The site on this DUF4365 domain-containing protein posed a mixed chemical problem: aromatic and aliphatic side chains, spread over helices and strands, lay beside charged and polar groups that are costly to take out of water. A 66-residue helical minibinder was mutated against it, each design being made from and compared with the best so far, called the reference. All structures and binding outcomes were computed, not measured.

Target sequence: MTELHKLDSKNSRAPKQLGDFGEGLVTYTLIRKGFEVACVDHVGADLIAQREHSKIAVSVKTRMFRQGSVESRGVVFEFSHLNKLEHFAQRFDLDPVLALAVCMADDGTIHLFIMRVADIRLKLKAVKHGYRFQFSKKHLPNTIALPFVDYSCWSNEQIGQGLFDESRATAQS

Starting binder and first reference: QSSDDIILEAFVEYFKDFYKNSKDEDLKKLVKEFLKNLIKLLKKHPDNKLVKEDYEYVTKIYKEFS

Computed backbone of the complex, before any changes:
């Protein structure tokens, strides 16, 4: 096994099955937030979702961190990835959105972050190949407090935080 | 709402099948913990008709993985 694997390296750290799990989780989450969701599996986007005044194209990124969690945890949302999502979204008059599922294998905790690409580009720190997003133990409290980050968590202590409180606000009434 | 019932049931079956077919032991553990937490979430919302039937169904599936 080569340690040449970089942040987003040319071979994803997530196996196909992990990516499929992440898409299912995000689909479920969006449905509970009142969206109608369609799987599109197109270059740049995995899902399209719509509710009353919001039409979004969603790219799902899933990462698993195995035993021995590193306190310095983060990802880079690469310019090339965001460009592809934005091009797809523009063609179909959708708002480009990125969903990041961070899965902690040792205790089963899942952190889900949903953000508009416009906010990523405007508000996250740019680095050489993209925008840095941090969710280490040190950074997580500040990251989940960001007003442009829609955060939810699945853990023994936080079960589906926010899903039922918001899932019906717009779909139904 | 009956559409919510159908959607949740479909996702429970999706996650069950995903667990059954996953070959990565860490991923299987992750999916199992997610199902456990989904059961707890459903239990917290007893007033929803969807929750009662799906709670029993998901609990049965979860026991099959034990």
């Amino acid at each position: 096994m080569t340690e040449l694997h970089k942040l987003d390296s040319k071979n994803s750290r997530a196996p196909k099955q992990l990516g499929d799990f992440g898409e299912g989780l995000v689909t479920y989450t969006l449905i509970r937030k009142g969206f109608e969701v369609a799987c599109v599996d197109h270059v740049g986007a995995d899902l399209i979702a719509q509710r009353e005044h919001s039409k979004i194209a969603v790219s799902v990124k899933t990462r698993m961190f195995r035993q021995g969690s590193v306190e310095s945890r983060g990802v880079v949302f690469e310019f090339s990835h965001l460009n592809k999502l934005e091009h797809f979204a523009q063609r179909f008059d959708l708002d480009p959105v990125l969903a990041l599922a961070v899965c902690m294998a040792d205790d089963g905790t899942i952190h889900l972050f949903i953000m508009r690409v416009a906010d990523i580009r405007l508000k996250l720190k740019a680095v050489k190949h993209g925008y840095r997003f941090q969710f280490s133990k040190k950074h997580l409290p500040n990251t989940i407090a960001l007003p442009f980050v829609d955060y939810s968590c699945w853990s023994n202590e936080q079960i589906g935080q926010g899903l039922f409180d918001e899932s019906r606000a717009t779909a139904q009434s | 709402q009956s559409s919510d019932d159908i959607i949740l049931e479909a996702f429970v079956e999706y996650f069950k099948d995903f667990y059954k077919n996953s070959k990565d032991e860490d991923l299987k553990k992750l999916v199992k913990e997610f199902l456990k937490n989904l059961i707890k979430l459903l239990k917290k919302h007893p007033d929803n008709k969807l929750v009662k039937e799906d709670y029993e169904y998901v609990t049965k599936i979860y026991k099959e993985f034990s």

## Design 1

Tried D4->E, F18->L and E33->N; predicted binding rose. In binder helix 1, L18 kept the phenylalanine's contacts with target Q17, D20 and F21, while position 4 had no steady partner before or after. In helix 2, E33 had rested against target G108, whereas N33 only grazed that area. Binder N37 gained a hydrogen bond to target N156, and binder L8 left target Y28. No mutation could be credited alone, and all three entered the reference.

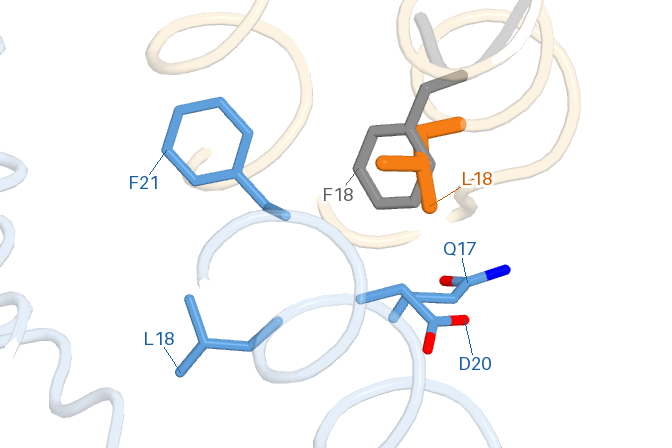
F18->L, with the old side chain gray, the new one orange, and target Q17, L18, D20 and F21 blue. These views use one predicted model apiece and draw its polar contacts as dashes; the discussion ignores those that don't recur across predictions.

## Design 2

The likely effect of L30->W and N37->H was much weaker predicted binding. The binder could not be placed reliably. In the reference's helix 2, L30 had nestled among target F21, C103, G108 and I110, and N37 had hydrogen-bonded to target N156. Tryptophan may have been too bulky, though histidine could also have contributed. Neither was kept.

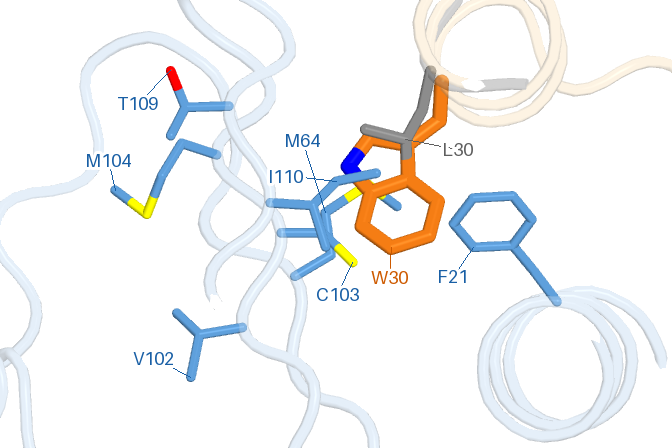
L30->W overlaid on the reference pose, near target F21, C103 and I110.

## Design 3

Swapping in L27->N and L41->Q left a far weaker predicted binder. No dependable complex emerged, and the reference stood. Both leucines lay in helix 2, L27 against target Q17 and L18, and L41 against target W154, I159 and F164. Amides may have suited these largely nonpolar contacts poorly.

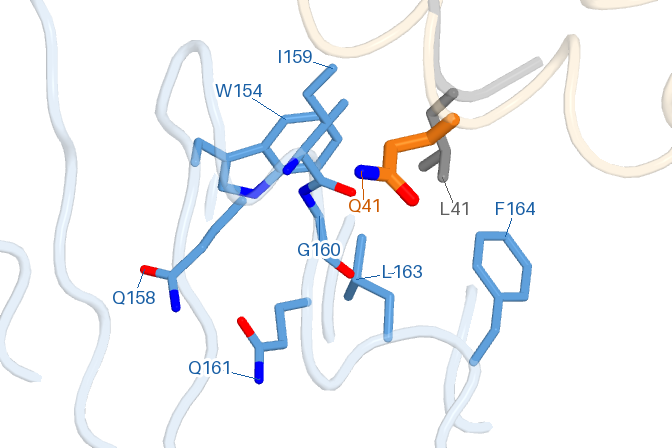
L41->Q overlaid on the reference pose, near target W154, I159 and F164.

## Design 4

S22->H, L27->V and L30->M sharply weakened predicted affinity. The binder's placement became uncertain, and the mutations were dropped. Its loop residue S22 had hydrogen-bonded to target Q17, which binder L27 also touched. Valine and methionine preserved nonpolar character, so altered shape or loss of the serine bond may have been responsible.

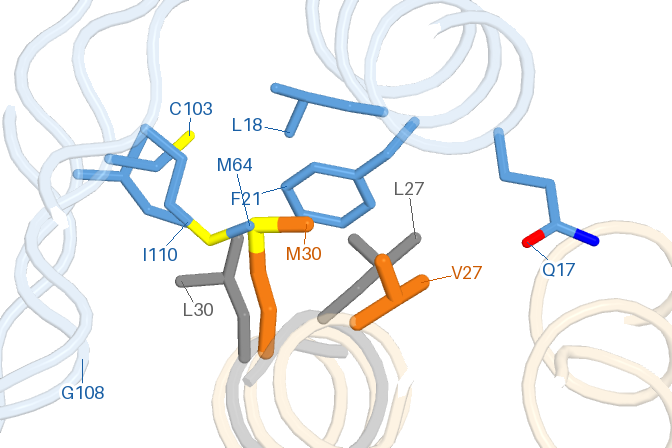
L30->M and L27->V overlaid on the reference pose, near target Q17, L18, F21 and C103.

## Design 5

Introducing F11->E and L41->A gave no clear shift in modelled binding. In helix 1, F11 had covered target G24 and Y28; E11 met target T27 instead, while binder L8 regained target Y28. A41 still reached target W154 and F164, but not I159. Neither large side chain seemed essential, but the reference stayed unchanged.

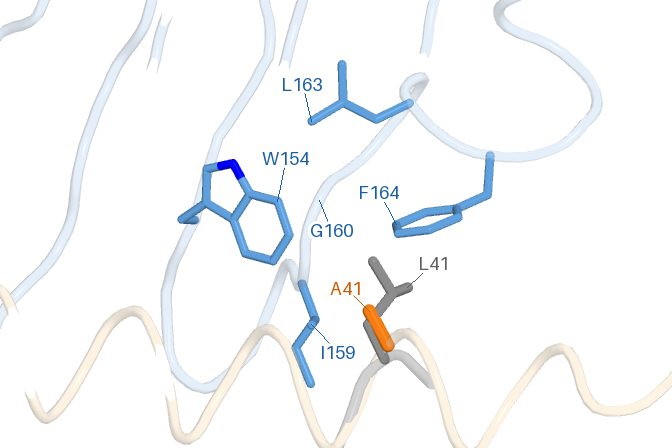
L41->A beside target W154, I159 and F164.

## Design 6

Tried F15->A, L27->T and L41->N; predicted binding dropped steeply. No trustworthy pose remained, and nothing was carried forward. F15, in helix 1, had lain against target F21 and G24. Glycine leaves room for a neighbouring ring, which alanine probably could not fill, although the two polar replacements in helix 2 confounded that reading.

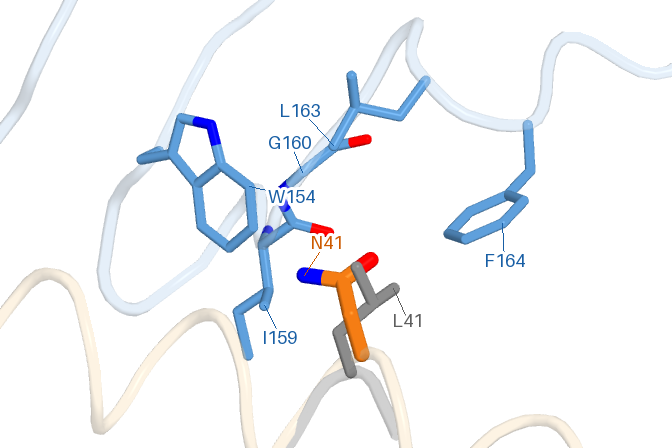
L41->N overlaid on the reference pose, near target W154, I159 and F164.

## Design 7

The effect of L30->F and L41->I was much weaker computed binding. The complex was poorly defined, and the reference held. Since binder position 41 had accepted alanine, suspicion fell more on a rigid ring replacing L30 beside target F21 and C103, though isoleucine's branching could also have mattered.

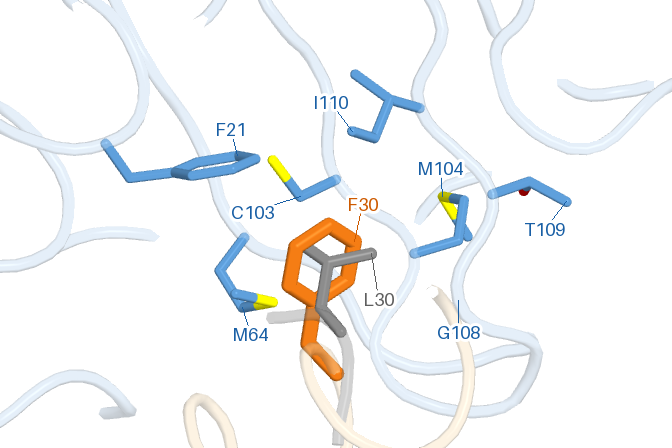
L30->F beside target F21, C103, G108 and I110.

## Design 8

Swapping in I7->M, L18->E and D54->A made a far poorer binder in the prediction. It found no convincing position and was set aside. Binder I7 had touched target I31, and D54, in helix 3, had formed a salt bridge with target R32. Alanine could not keep that bridge, and glutamate at binder position 18 may have been repelled by target D20.

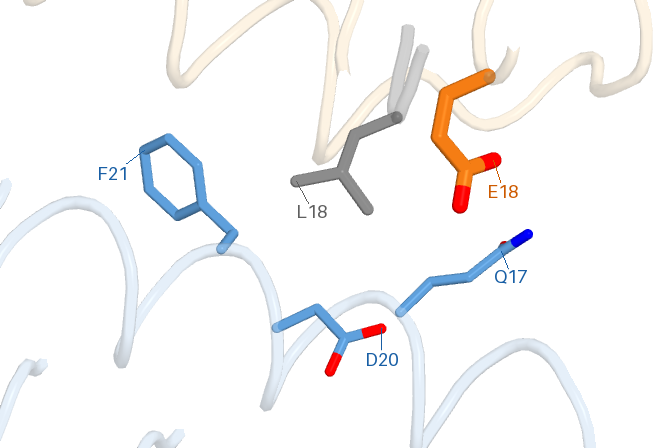
L18->E overlaid on the reference pose, near target Q17, D20 and F21.

## Design 9

F11->E, L27->M and K40->D weakened computed affinity. E11 again traded target G24 and Y28 for T27. In helix 2, M27 added target F21 to the leucine's contacts, and D40 stayed against target I159. Binder L30 exchanged target G108 for M64, and binder N37 lost its hydrogen bond to target N156. Helix 2 may have been seated less well, but the cause was not isolated. The reference was retained.

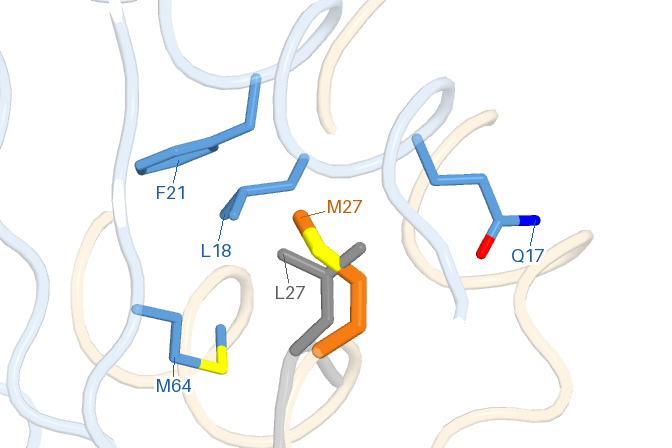
L27->M beside target Q17, L18, F21 and M64.

## Design 10

Introducing L18->N and L30->W brought a large decline in predicted binding. The binder had no reliable placement, and neither mutation was kept. The two leucines had touched target F21 from different helices, so a polar group at one position and extra bulk at the other may have spoiled the fit around that ring.

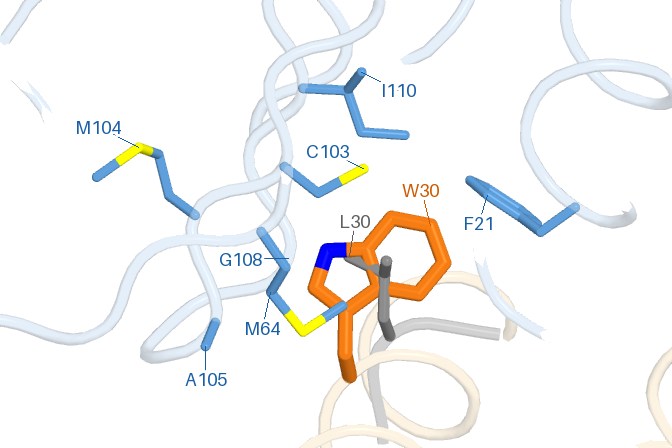
L30->W beside target F21, M64, C103 and I110.

## Design 11

Tried F15->W, D24->W and N33->Y; modelled binding fell sharply. The pose moved. In the binder's loop, W24 lay against target A14, L18 and M64, replacing the aspartate's salt bridge to target R66. W15 kept target F21 but lost G24, and Y33 leaned on target D107, which N33 had only brushed. Binder L38 also left target W154. The added aromatic surface apparently did not repay these losses, and the reference stood.

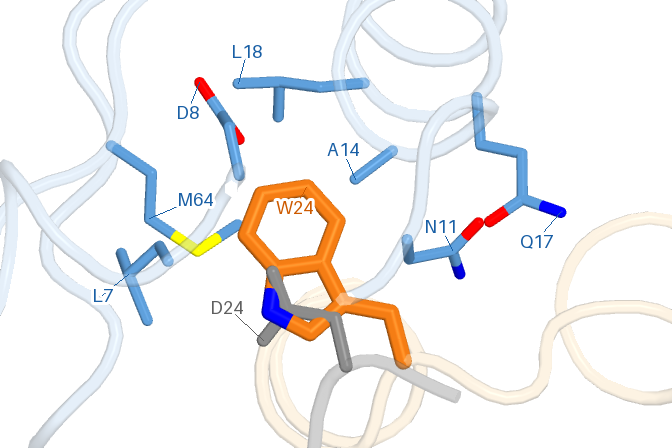
D24->W beside target A14, Q17, L18 and M64.

## Design 12

The likely effect of Y14->A and L50->E was stronger predicted binding. In helix 1, Y14 had touched target D20 and G24 and hydrogen-bonded to the D20 backbone; in helix 3, L50 had skimmed target R32. Neither replacement made a lasting contact. Binder L8 regained target Y28, and binder L30 exchanged target I110 for M64. The contacts did not readily explain the gain. This design became the reference.

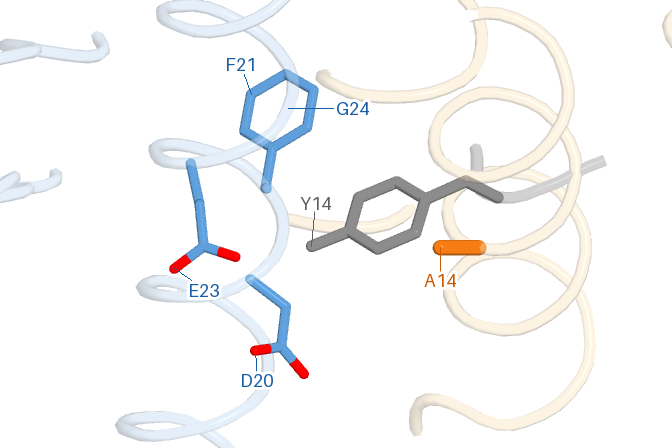
Y14->A beside target D20, F21, E23 and G24.

## Design 13

Swapping in L8->F and F11->L produced a stronger predicted binder. Both helix 1 positions kept their partners: target Y28 for F8, and target G24 and Y28 for L11. Moving the ring one helical turn may have improved the fit around that tyrosine, though neither mutation was tested alone. Both joined the reference.

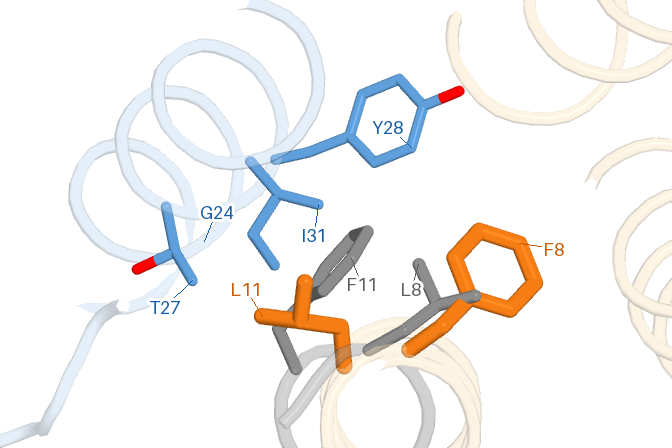
F11->L and L8->F beside target G24, T27, Y28 and I31.

## Design 14

F15->H, N21->P and L38->Y greatly reduced predicted affinity. No credible arrangement was found, and the reference held. Histidine put a smaller, more polar ring where F15 had met target F21 and G24. Binder N21 had made only glancing contact with target Q17, but proline could have distorted helix 1. Tyrosine may have crowded the spot where binder L38 had met target Y28 and W154.

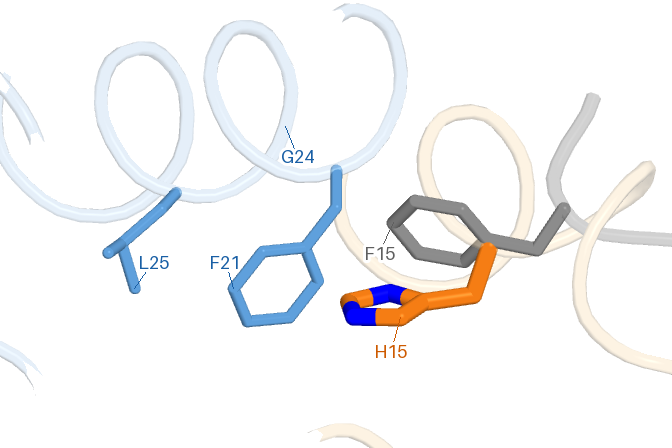
F15->H beside target F21, G24 and L25.

## Design 15

Introducing L18->E, S22->L and K44->Q gave a steep decline in computed binding. The pose was unresolved, and the mutations were discarded. Binder K44 had lacked a steady partner, so likelier causes were a negative charge near target D20, as in design 8, and removal of the serine hydroxyl near target Q17.

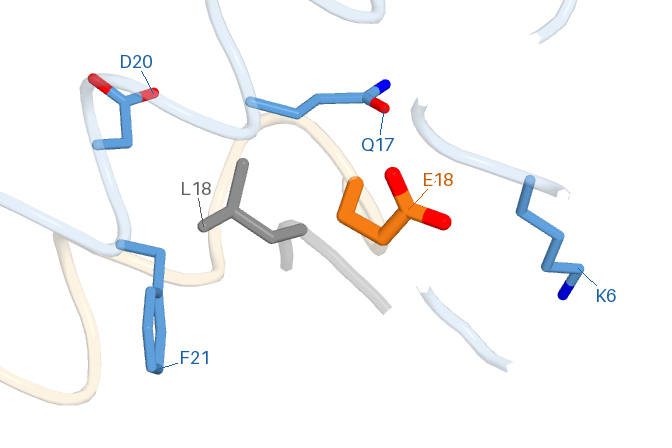
L18->E beside target K6, Q17, D20 and F21.

## Design 16

Tried A14->S and L30->F; predicted binding dropped heavily. Binder position 14 still made no steady contact. F30 kept target F21, C103 and G108, lost M64, and added A105 and I110. The binder shifted, however, parting its L11 from target Y28, its F15 from target G24 and its L18 from target F21. The larger ring probably fitted at the expense of helix 1. Neither mutation was kept.

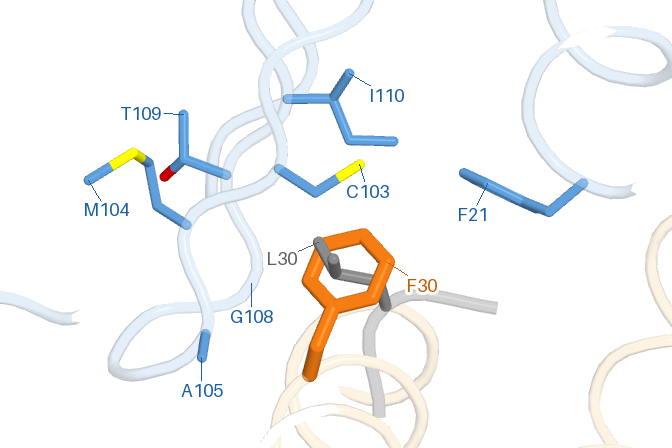
L30->F beside target F21, C103, A105, G108 and I110.

## What the predictions favored

Design 13 was the best overall, with far better predicted binding than the start. It carried D4->E, L8->F, F11->L, Y14->A, F18->L, E33->N and L50->E.

Final binder: QSSEDIIFEALVEAFKDLYKNSKDEDLKKLVKNFLKNLIKLLKKHPDNKEVKEDYEYVTKIYKEFS

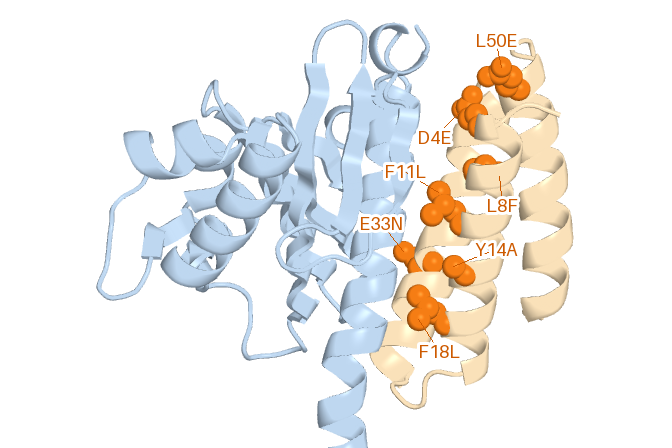
The final complex, with the target pale blue, the binder pale orange, and side chains that differ from the start as orange spheres.

The predictions favored a closely fitted nonpolar cluster around target F21, built from binder F15, L18, L27, L30, V31 and F34. Binder F8, L11 and L38 covered target Y28, while binder F34, L38 and L41 met target W154. Polar partners lined the edges: binder S22 with target Q17, binder D24 and D26 with target R66, and, in the final complex, binder E4 with target R32. Binder D26, V31 and F34 were never mutated, so their roles were inferred from contacts alone.

On the binder, the preferred side chains were phenylalanine at 15 and leucine at 18, 27 and 30. Position 11 was more forgiving, and positions 14 and 41 accepted alanine. Although mutations always came in groups, the predictions argued against aromatic bulk at 30, polar or acidic residues at 18 and polar ones at 27, resizing F15, and giving up the loop's polar contacts at 22 and 24.